# Minibinder design review: an AIG2-like domain protein

The target is the gamma-glutamylcyclotransferase AIG2-like domain-containing protein from Eurotiales.

Target sequence: MSYHLSILISGEGKDPKYRSHWAFVIHQPAQAIGDLLHVRPIDIGRLWYEFEHRSNSDLILVDVIGLAKIADLDGSRRLQAIEVIKTEKAPRDGTRRCQDWVFSALIALEVEELVPAGTSKTWKGLMGRTATEVEGAAGQGWTSFRGFQSSLR

Starting binder: MKKKKKKYRVKLTLYEEKGPDGNYYVLKVEIRKKGSRKIREKYFTSKDLYDALQVELEVRFFYELEGFELEN

Modelled complex:
């Protein structure tokens, strides 16, 4: 079974200080349902996050702009990727947010050779960039959701 | 086609407060089960507007995943 590992981009992120939410998704090609792996706020006053893995999640959400594919995985590597991402500590320092956590997880994924060499460097350069800029960088690996929310019935 | 009936509502309000060291921003998160008059409140504060906006985006994403009805 073949899977895509992608980064889901929620919100346009129109300013470097007002960033998109980033999450990992693992899904079959051309499917808008899959594993969602992200950090969620559990204490917004302290900016404490908790890792969450949702299986069979609908990936088409109101503010989701699209998916940026970063790797192809088989079933074994899918399980490895989930374990690596799950092990990455969620932010608890009052400063780091979702994009910082994704970057840290990308380093771990790259060390385990689950994403191509250079992936973490590329995404470090995309931190704080708009969804449009991320789309441009993803190129052929981009899947747009910009029209899907209004057509879901 | 037809969406599932949502059991909970969430309202996100971002506003500015005056303080002794200047203005600061407050994100207020109000959570209510439909049919209940009880409201749970959570707050985030920062002197940086963009911090508050970022938290609002993350919180909105989370509550959408939880199936909450997002209010204006």
């Amino acid at each position: 079974m073949s899977y895509h590992l992608s980064i889901l981009i929620s919100g346009e992120g129109k300013d470097p200080k007002y960033r998109s939410h980033w999450a990992f998704v693992i899904h079959q090609p051309a499917q808008a349902i899959g594993d969602l792996l992200h950090v969620r706020p559990i204490d917004i006053g302290r900016l404490w996050y908790e890792f969450e893995h949702r299986s069979n999640s609908d990936l088409i959400l109101v503010d989701v702009i699209g998916l940026a594919k970063i790797a192809d995985l088989d079933g074994s590597r899918r399980l490895q990727a989930i374990e690596v991402i799950k092990t990455e500590k969620a932010p608890r320092d009052g400063t780091r947010r979702c994009q910082d956590w994704v970057f840290s997880a990308l380093i771990a994924l790259e060390v385990e050779e689950l994403v191509p060499a250079g992936t973490s460097k590329t995404w470090k350069g995309l931190m704080g960039r708009t969804a449009t800029e991320v789309e441009g960088a993803a190129g052929q690996g981009w899947t747009s959701f910009r029209g899907f929310q209004s057509s879901l019935r | 086609m037809k969406k599932k009936k949502k059991k909970y509502r969430v309202k996100l309000t971002l506003y500015e407060e005056k303080g002794p060291d200047g203005n600061y921003y407050v994100l207020k998160v109000e959570i209510r089960k439909k049919g209940s008059r009880k409201i749970r409140e959570k707050y985030f504060t920062s002197k940086d507007l963009y911090d508050a906006l970022q938290v609002e985006l993350e919180v909105r994403f989370f509550y959408e995943l939880e199936g909450f009805e997002l209010e204006n």

Every structure and binding outcome here comes from prediction, not measurement.

## Design 1

In this binder, replacing Asp51 with Arg and Phe61 with Val reduces predicted binding, so the start remains the incumbent. Asp51 pairs with target Arg97, while Phe61 sits among target Leu8, Ser10, His21, Leu36, His38 and Leu61. The variant cannot be placed reliably; charge repulsion and an underfilled pocket are both plausible causes.

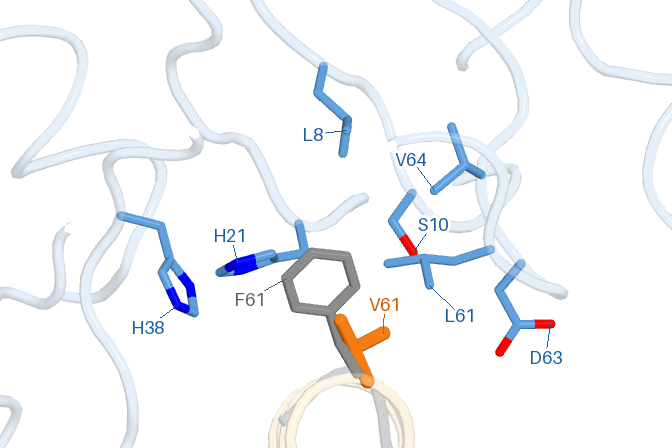
Phe61 to Val is overlaid on the earlier pose, old side chain gray and new orange, with target residues including Leu8, His21 and His38 in blue. Throughout, dashed lines are the polar contacts of just the one model drawn; the text counts only contacts that most of the models share.

## Design 2

One would expect Leu53 to Tyr with Glu58 to Gln to bind more weakly than the incumbent. Binder Leu53 rests against target Tyr18, and Glu58 hydrogen-bonds to target Tyr49. No dependable pose emerges, so the contacts cannot tell which replacement is responsible.

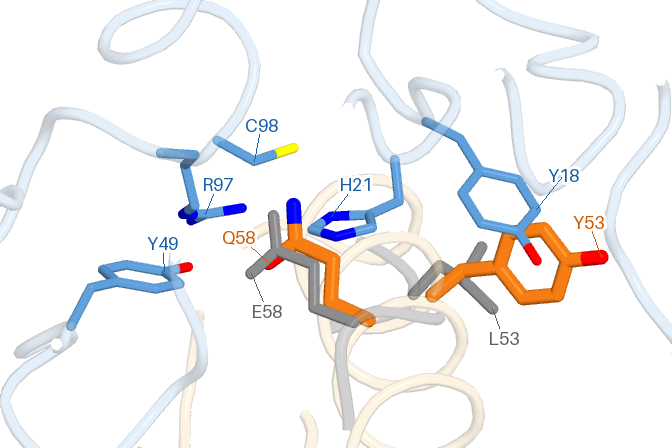
Glu58 to Gln and Leu53 to Tyr appear on the earlier pose beside target Tyr49 and Tyr18.

## Design 3

Gln54 to Glu with Glu64 to Gln is flagged for a predicted affinity gain and becomes the incumbent. Binder position 54 trades a hydrogen bond to the target Arg19 backbone for salt bridges with target Arg19 and Arg97. Gln64 retains only packing against target Val62, and binder Phe62 reaches target Pro41. Charge pairing is a likely explanation, though neither replacement is tested alone.

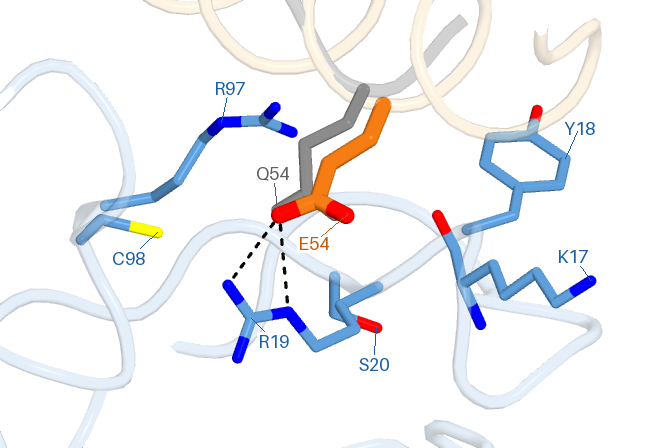
Gln54 to Glu is shown with target Tyr18, Arg19 and Arg97.

## Design 4

Here Tyr43 to Trp with Glu58 to Tyr sharply lowers modelled binding, leaving no trustworthy pose. Binder Tyr43 only grazes target Ile44 and Gly45, whereas Glu58 hydrogen-bonds to target Tyr49. A ring at 58 may be too bulky for that contact, although Trp43 could also contribute.

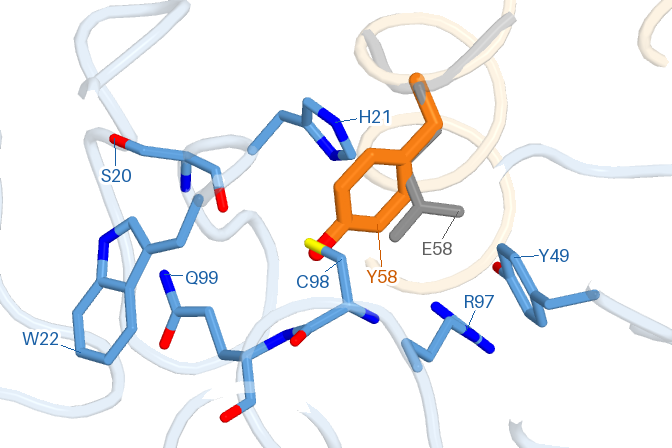
Glu58 to Tyr is laid onto the earlier pose near target His21, Tyr49 and Cys98.

## Design 5

In this binder, Phe44 to Glu, Phe61 to Ser and Glu66 to Ala greatly reduce predicted binding. The incumbent's Phe44 covers target Ile44 and Leu47, its Phe61 fills the pocket, and its Glu66 pairs with target Arg54. The variant's placement is uncertain, but removing both rings probably costs substantial hydrophobic burial.

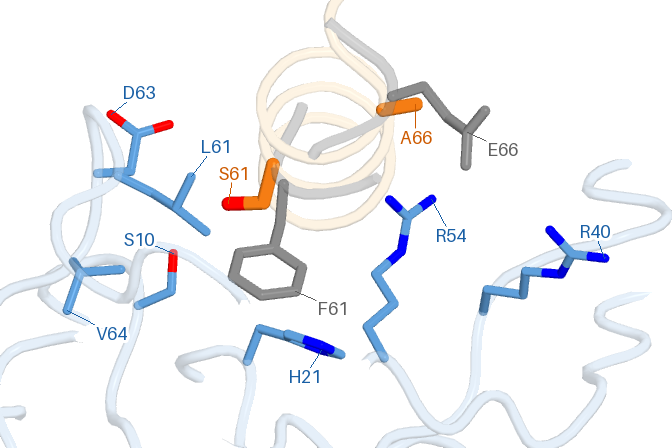
Phe61 to Ser and Glu66 to Ala appear on the earlier pose with target His21, Arg40, Arg54 and Leu61.

## Design 6

Leu65 to Glu with Glu66 to Tyr would be expected to bind far more weakly than the incumbent. Binder Leu65 lies against target Leu36, His38, Arg54 and Leu61. With no reliable pose, the inference is that Glu65 puts charge on a partly hydrophobic patch while Tyr66 forfeits the salt bridge to target Arg54.

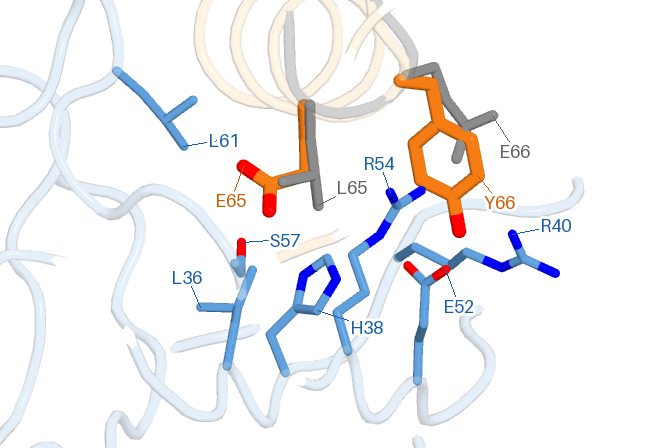
Leu65 to Glu and Glu66 to Tyr are overlaid on the earlier pose beside target Leu36, Arg54 and Leu61.

## Design 7

The flag on Tyr50 to Lys with Asp51 to Trp is a predicted affinity loss. Binder Tyr50 lies along target Asp15, Lys17 and Tyr18; Lys50 instead makes a backbone hydrogen bond to target Arg97, with their positive charges close together. Trp51 exchanges the Arg97 salt bridge for contacts with target Ile44 and Leu47. The pose shifts, and binder Lys42 and Phe44 lose packing on that patch, suggesting that the tryptophan displaces them.

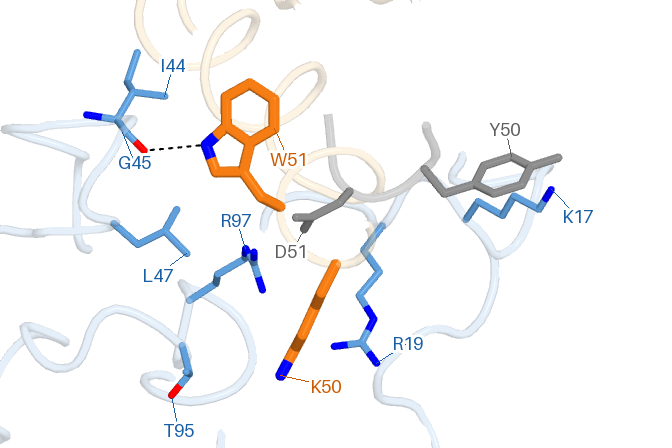
Asp51 to Trp and Tyr50 to Lys are shown with target Lys17, Ile44, Leu47 and Arg97.

## Design 8

Here Phe44 to Ile, Val59 to Lys and Phe62 to Tyr lower computed binding steeply. In the incumbent, Phe44 covers target Ile44 and Leu47, Val59 brushes target Ile44, and Phe62 meets target Arg40 and Pro41. A smaller side chain and a new charge may both suit the hydrophobic patch poorly, but no credible pose confirms this.

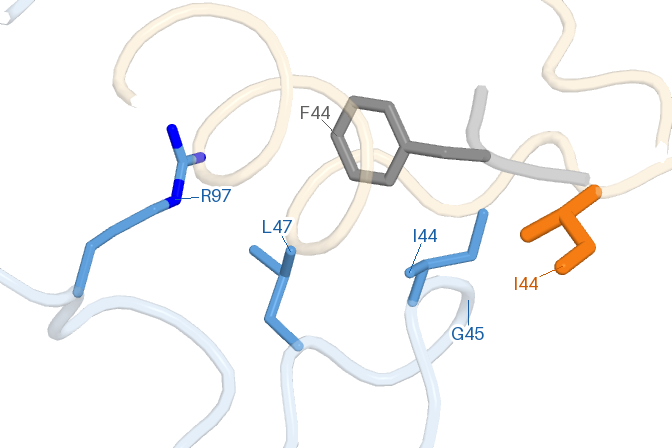
Binder Phe44 to Ile appears on the earlier pose beside target Ile44 and Leu47.

## Design 9

In this binder, Tyr50 to Asn with Phe61 to Gln is predicted to reduce binding severely. The replacements remove the rings lying against target Tyr18 and inside the pocket around target Leu8 and His21. The complex is unresolved, though polar glutamine is plausibly a poor occupant of that leucine-lined pocket.

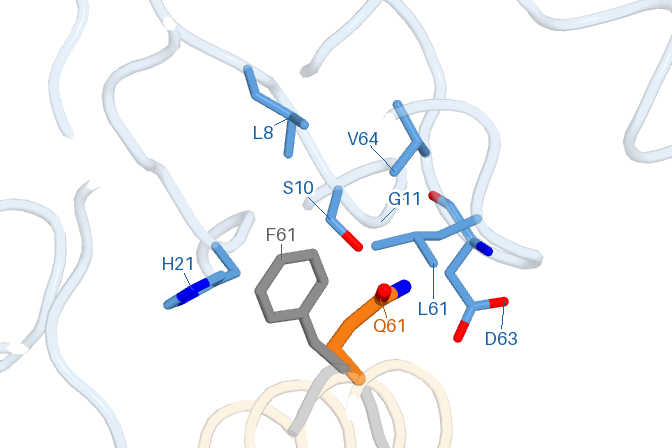
Phe61 to Gln is laid onto the earlier pose among target Leu8, Ser10, His21 and Leu61.

## Design 10

One would expect the variant with Tyr50 to Gly, Glu58 to Gln and Leu70 to Tyr to bind far more tightly, and it becomes the incumbent. Gly50 scarcely reaches target Lys17 and Tyr18, but binder Leu49 and Leu53 now meet target Pro16. Gln58 keeps the hydrogen bond to target Tyr49 and adds packing against target Pro41. Position 70 makes no lasting contact before or after.

Binder Val55 also gains contact with target Ile44, while salt bridges to target Lys17 and Arg19 disappear. Removing the ring at 50 may let the helix settle against the target loop, but no replacement can take sole credit. The result also makes Tyr53 the likelier culprit in design 2.

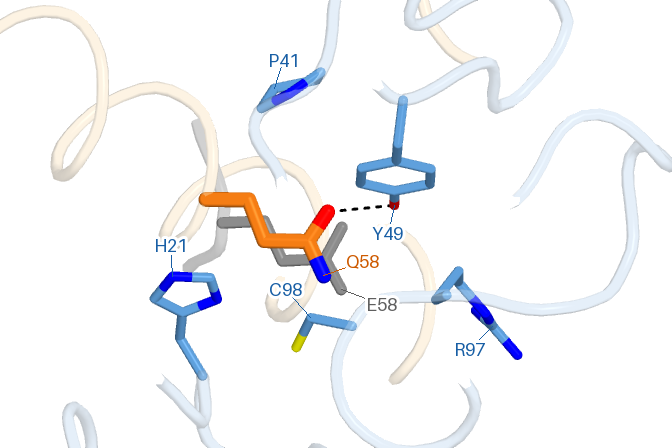
Glu58 to Gln is shown with target His21, Pro41 and Tyr49.

## Design 11

Lys4 to Arg with Leu53 to Lys is flagged as roughly neutral for predicted affinity, and the incumbent stays. Binder position 4 has no stable target contact either way. Lys53 touches target Pro16 and Tyr18 as leucine does, presumably through its aliphatic stem.

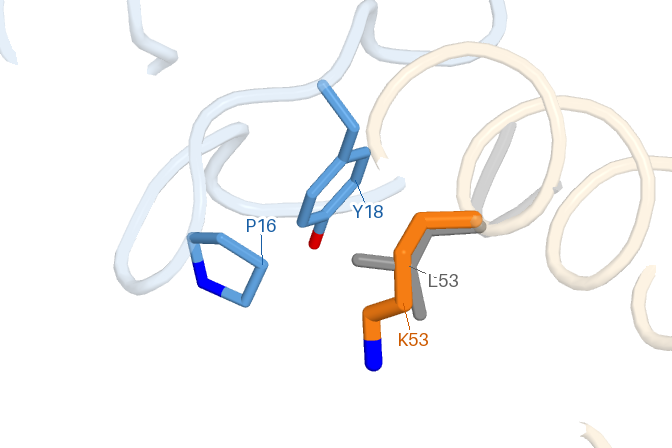
Leu53 to Lys is shown beside target Pro16 and Tyr18.

## Design 12

Here Glu54 to Trp, Phe61 to Tyr and Gln64 to Ile greatly lower predicted binding, with no convincing pose. Tryptophan cannot keep the salt bridge to target Arg97, nor isoleucine the side-chain hydrogen bond to the target Val62 backbone. Tyrosine adds a hydroxyl that the pocket may not accommodate. Any of these could matter.

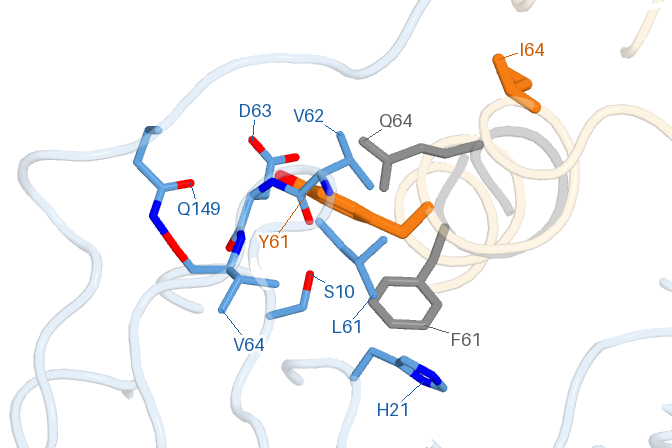
Phe61 to Tyr and Gln64 to Ile appear on the earlier pose near target His21, Leu61 and Val62.

## Design 13

In this binder, Tyr43 to Leu with Glu54 to Gln reduces modelled binding. Position 43 still only skims target Ile44 and Gly45. Gln54 makes a hydrogen bond to target Arg97 in place of the salt bridge, and binder Leu49 and Leu53 leave target Pro16. Together with design 3, this suggests that the negative charge at 54 helps.

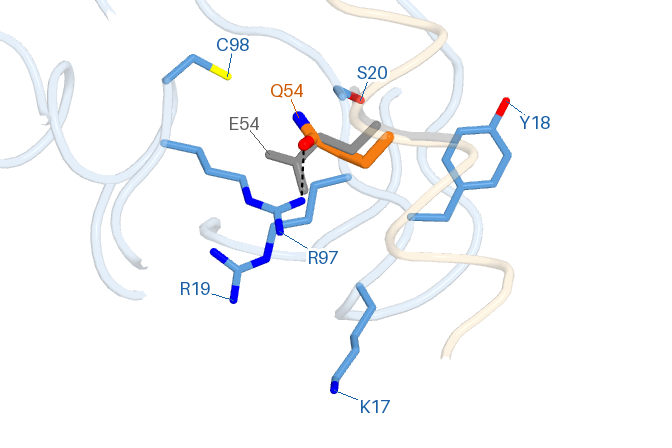
Glu54 to Gln is shown with target Tyr18, Arg19 and Arg97.

## Design 14

Lys42 to Ser with Phe62 to Tyr would be expected to bind about as tightly as the incumbent, which is retained. Ser42 still touches target Ile44, and Tyr62 adds a hydrogen bond to its packing against target Arg40. Binder Glu54 regains its salt bridge with target Arg19 while binder Arg60 loses one with target Asp63, so the changes may cancel.

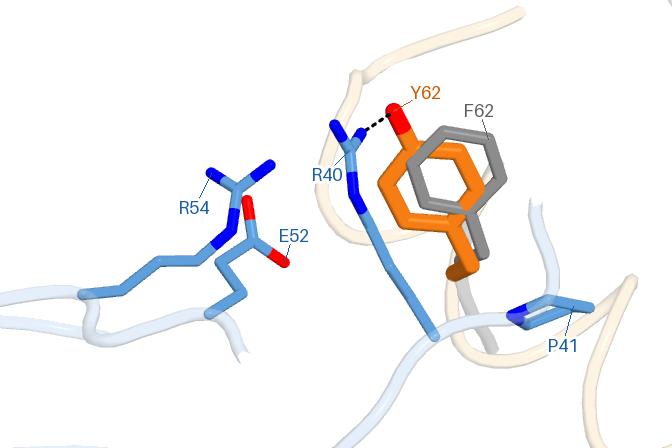
Phe62 to Tyr is shown with target Arg40, Pro41, Glu52 and Arg54.

## Design 15

The flag on Val55 to Ile with Phe62 to Tyr is a computed affinity loss. Ile55 extends valine's contact with target Ile44 to target Leu47 and Arg97, and Tyr62 again hydrogen-bonds to target Arg40. However, binder Leu49 and Leu53 lose target Pro16. Since design 14 tolerates Tyr62, the extra bulk at 55 is the likelier cause.

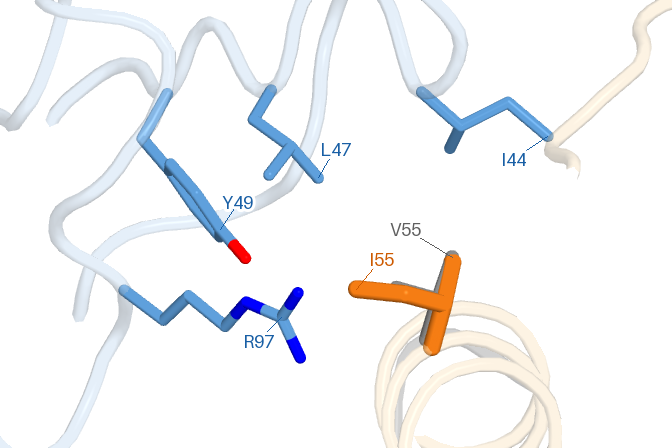
Val55 to Ile is shown among target Ile44, Leu47, Tyr49 and Arg97.

## Design 16

Here Tyr43 to Leu, Phe44 to Trp and Glu54 to Asp lower predicted binding sharply. The variant has no dependable placement. Tryptophan may be too large where binder Phe44 meets target Ile44 and Leu47, and aspartate too short to pair well with target Arg97. The effect of peripheral Leu43 cannot be separated.

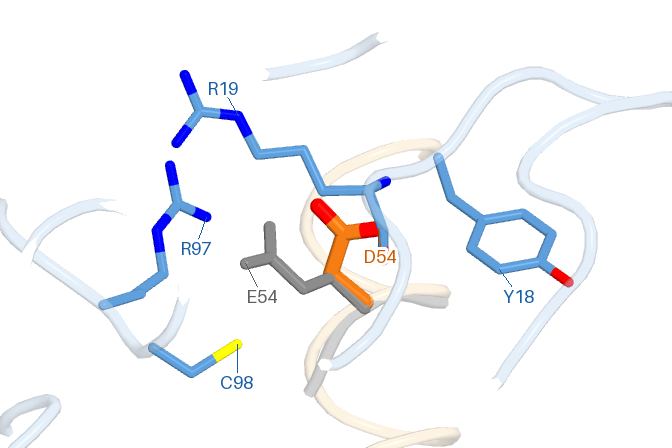
Glu54 to Asp is overlaid on the earlier pose near target Arg19 and Arg97.

## Final design

Design 10 is the best overall, with far stronger predicted binding than the start and a confidently modelled interface. It carries Tyr50 to Gly, Gln54 to Glu, Glu58 to Gln, Glu64 to Gln and Leu70 to Tyr.

Final binder: MKKKKKKYRVKLTLYEEKGPDGNYYVLKVEIRKKGSRKIREKYFTSKDLGDALEVELQVRFFYQLEGFEYEN

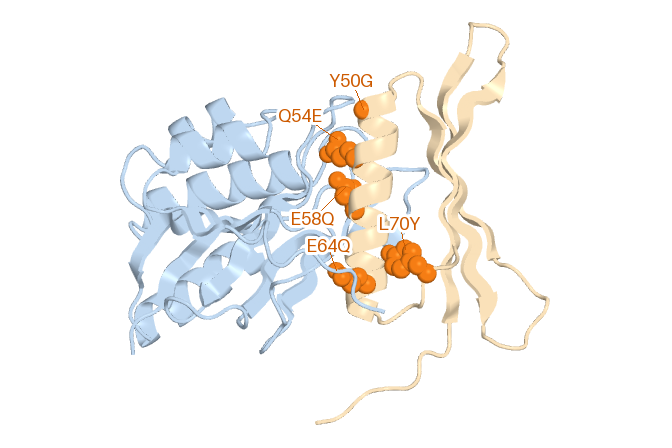
The final complex shows the target in pale blue, the binder in pale orange and the side chains that differ from the start as orange spheres.

## What the predictions favor

The predictions favor a binder helix with a hydrophobic anchor: Phe61 in the pocket around target Leu8, His21 and Leu36, with Leu65 alongside. Binder Phe44, on a strand, joins Val55 in covering target Ile44. Every design that changes Phe44, Phe61 or Leu65 fares worse, although always with other replacements present.

Around this core, the models favor complementary charges: binder Asp51 and Glu54 facing target Arg97, Glu66 facing target Arg40 and Arg54, and Arg60 facing target Asp63. Glutamines at 58 and 64 supply hydrogen bonds to target Tyr49 and the target Val62 backbone. Glycine at 50 accompanies packing of binder Leu49 and Leu53 against target Pro16.

Binder Ser42, Lys53 and Tyr62 appear tolerated. The predictions argue against shrinking the hydrophobic anchors or making them polar, removing the acids facing target Arg97, and adding bulk at binder positions 51, 53, 54, 55 or 58.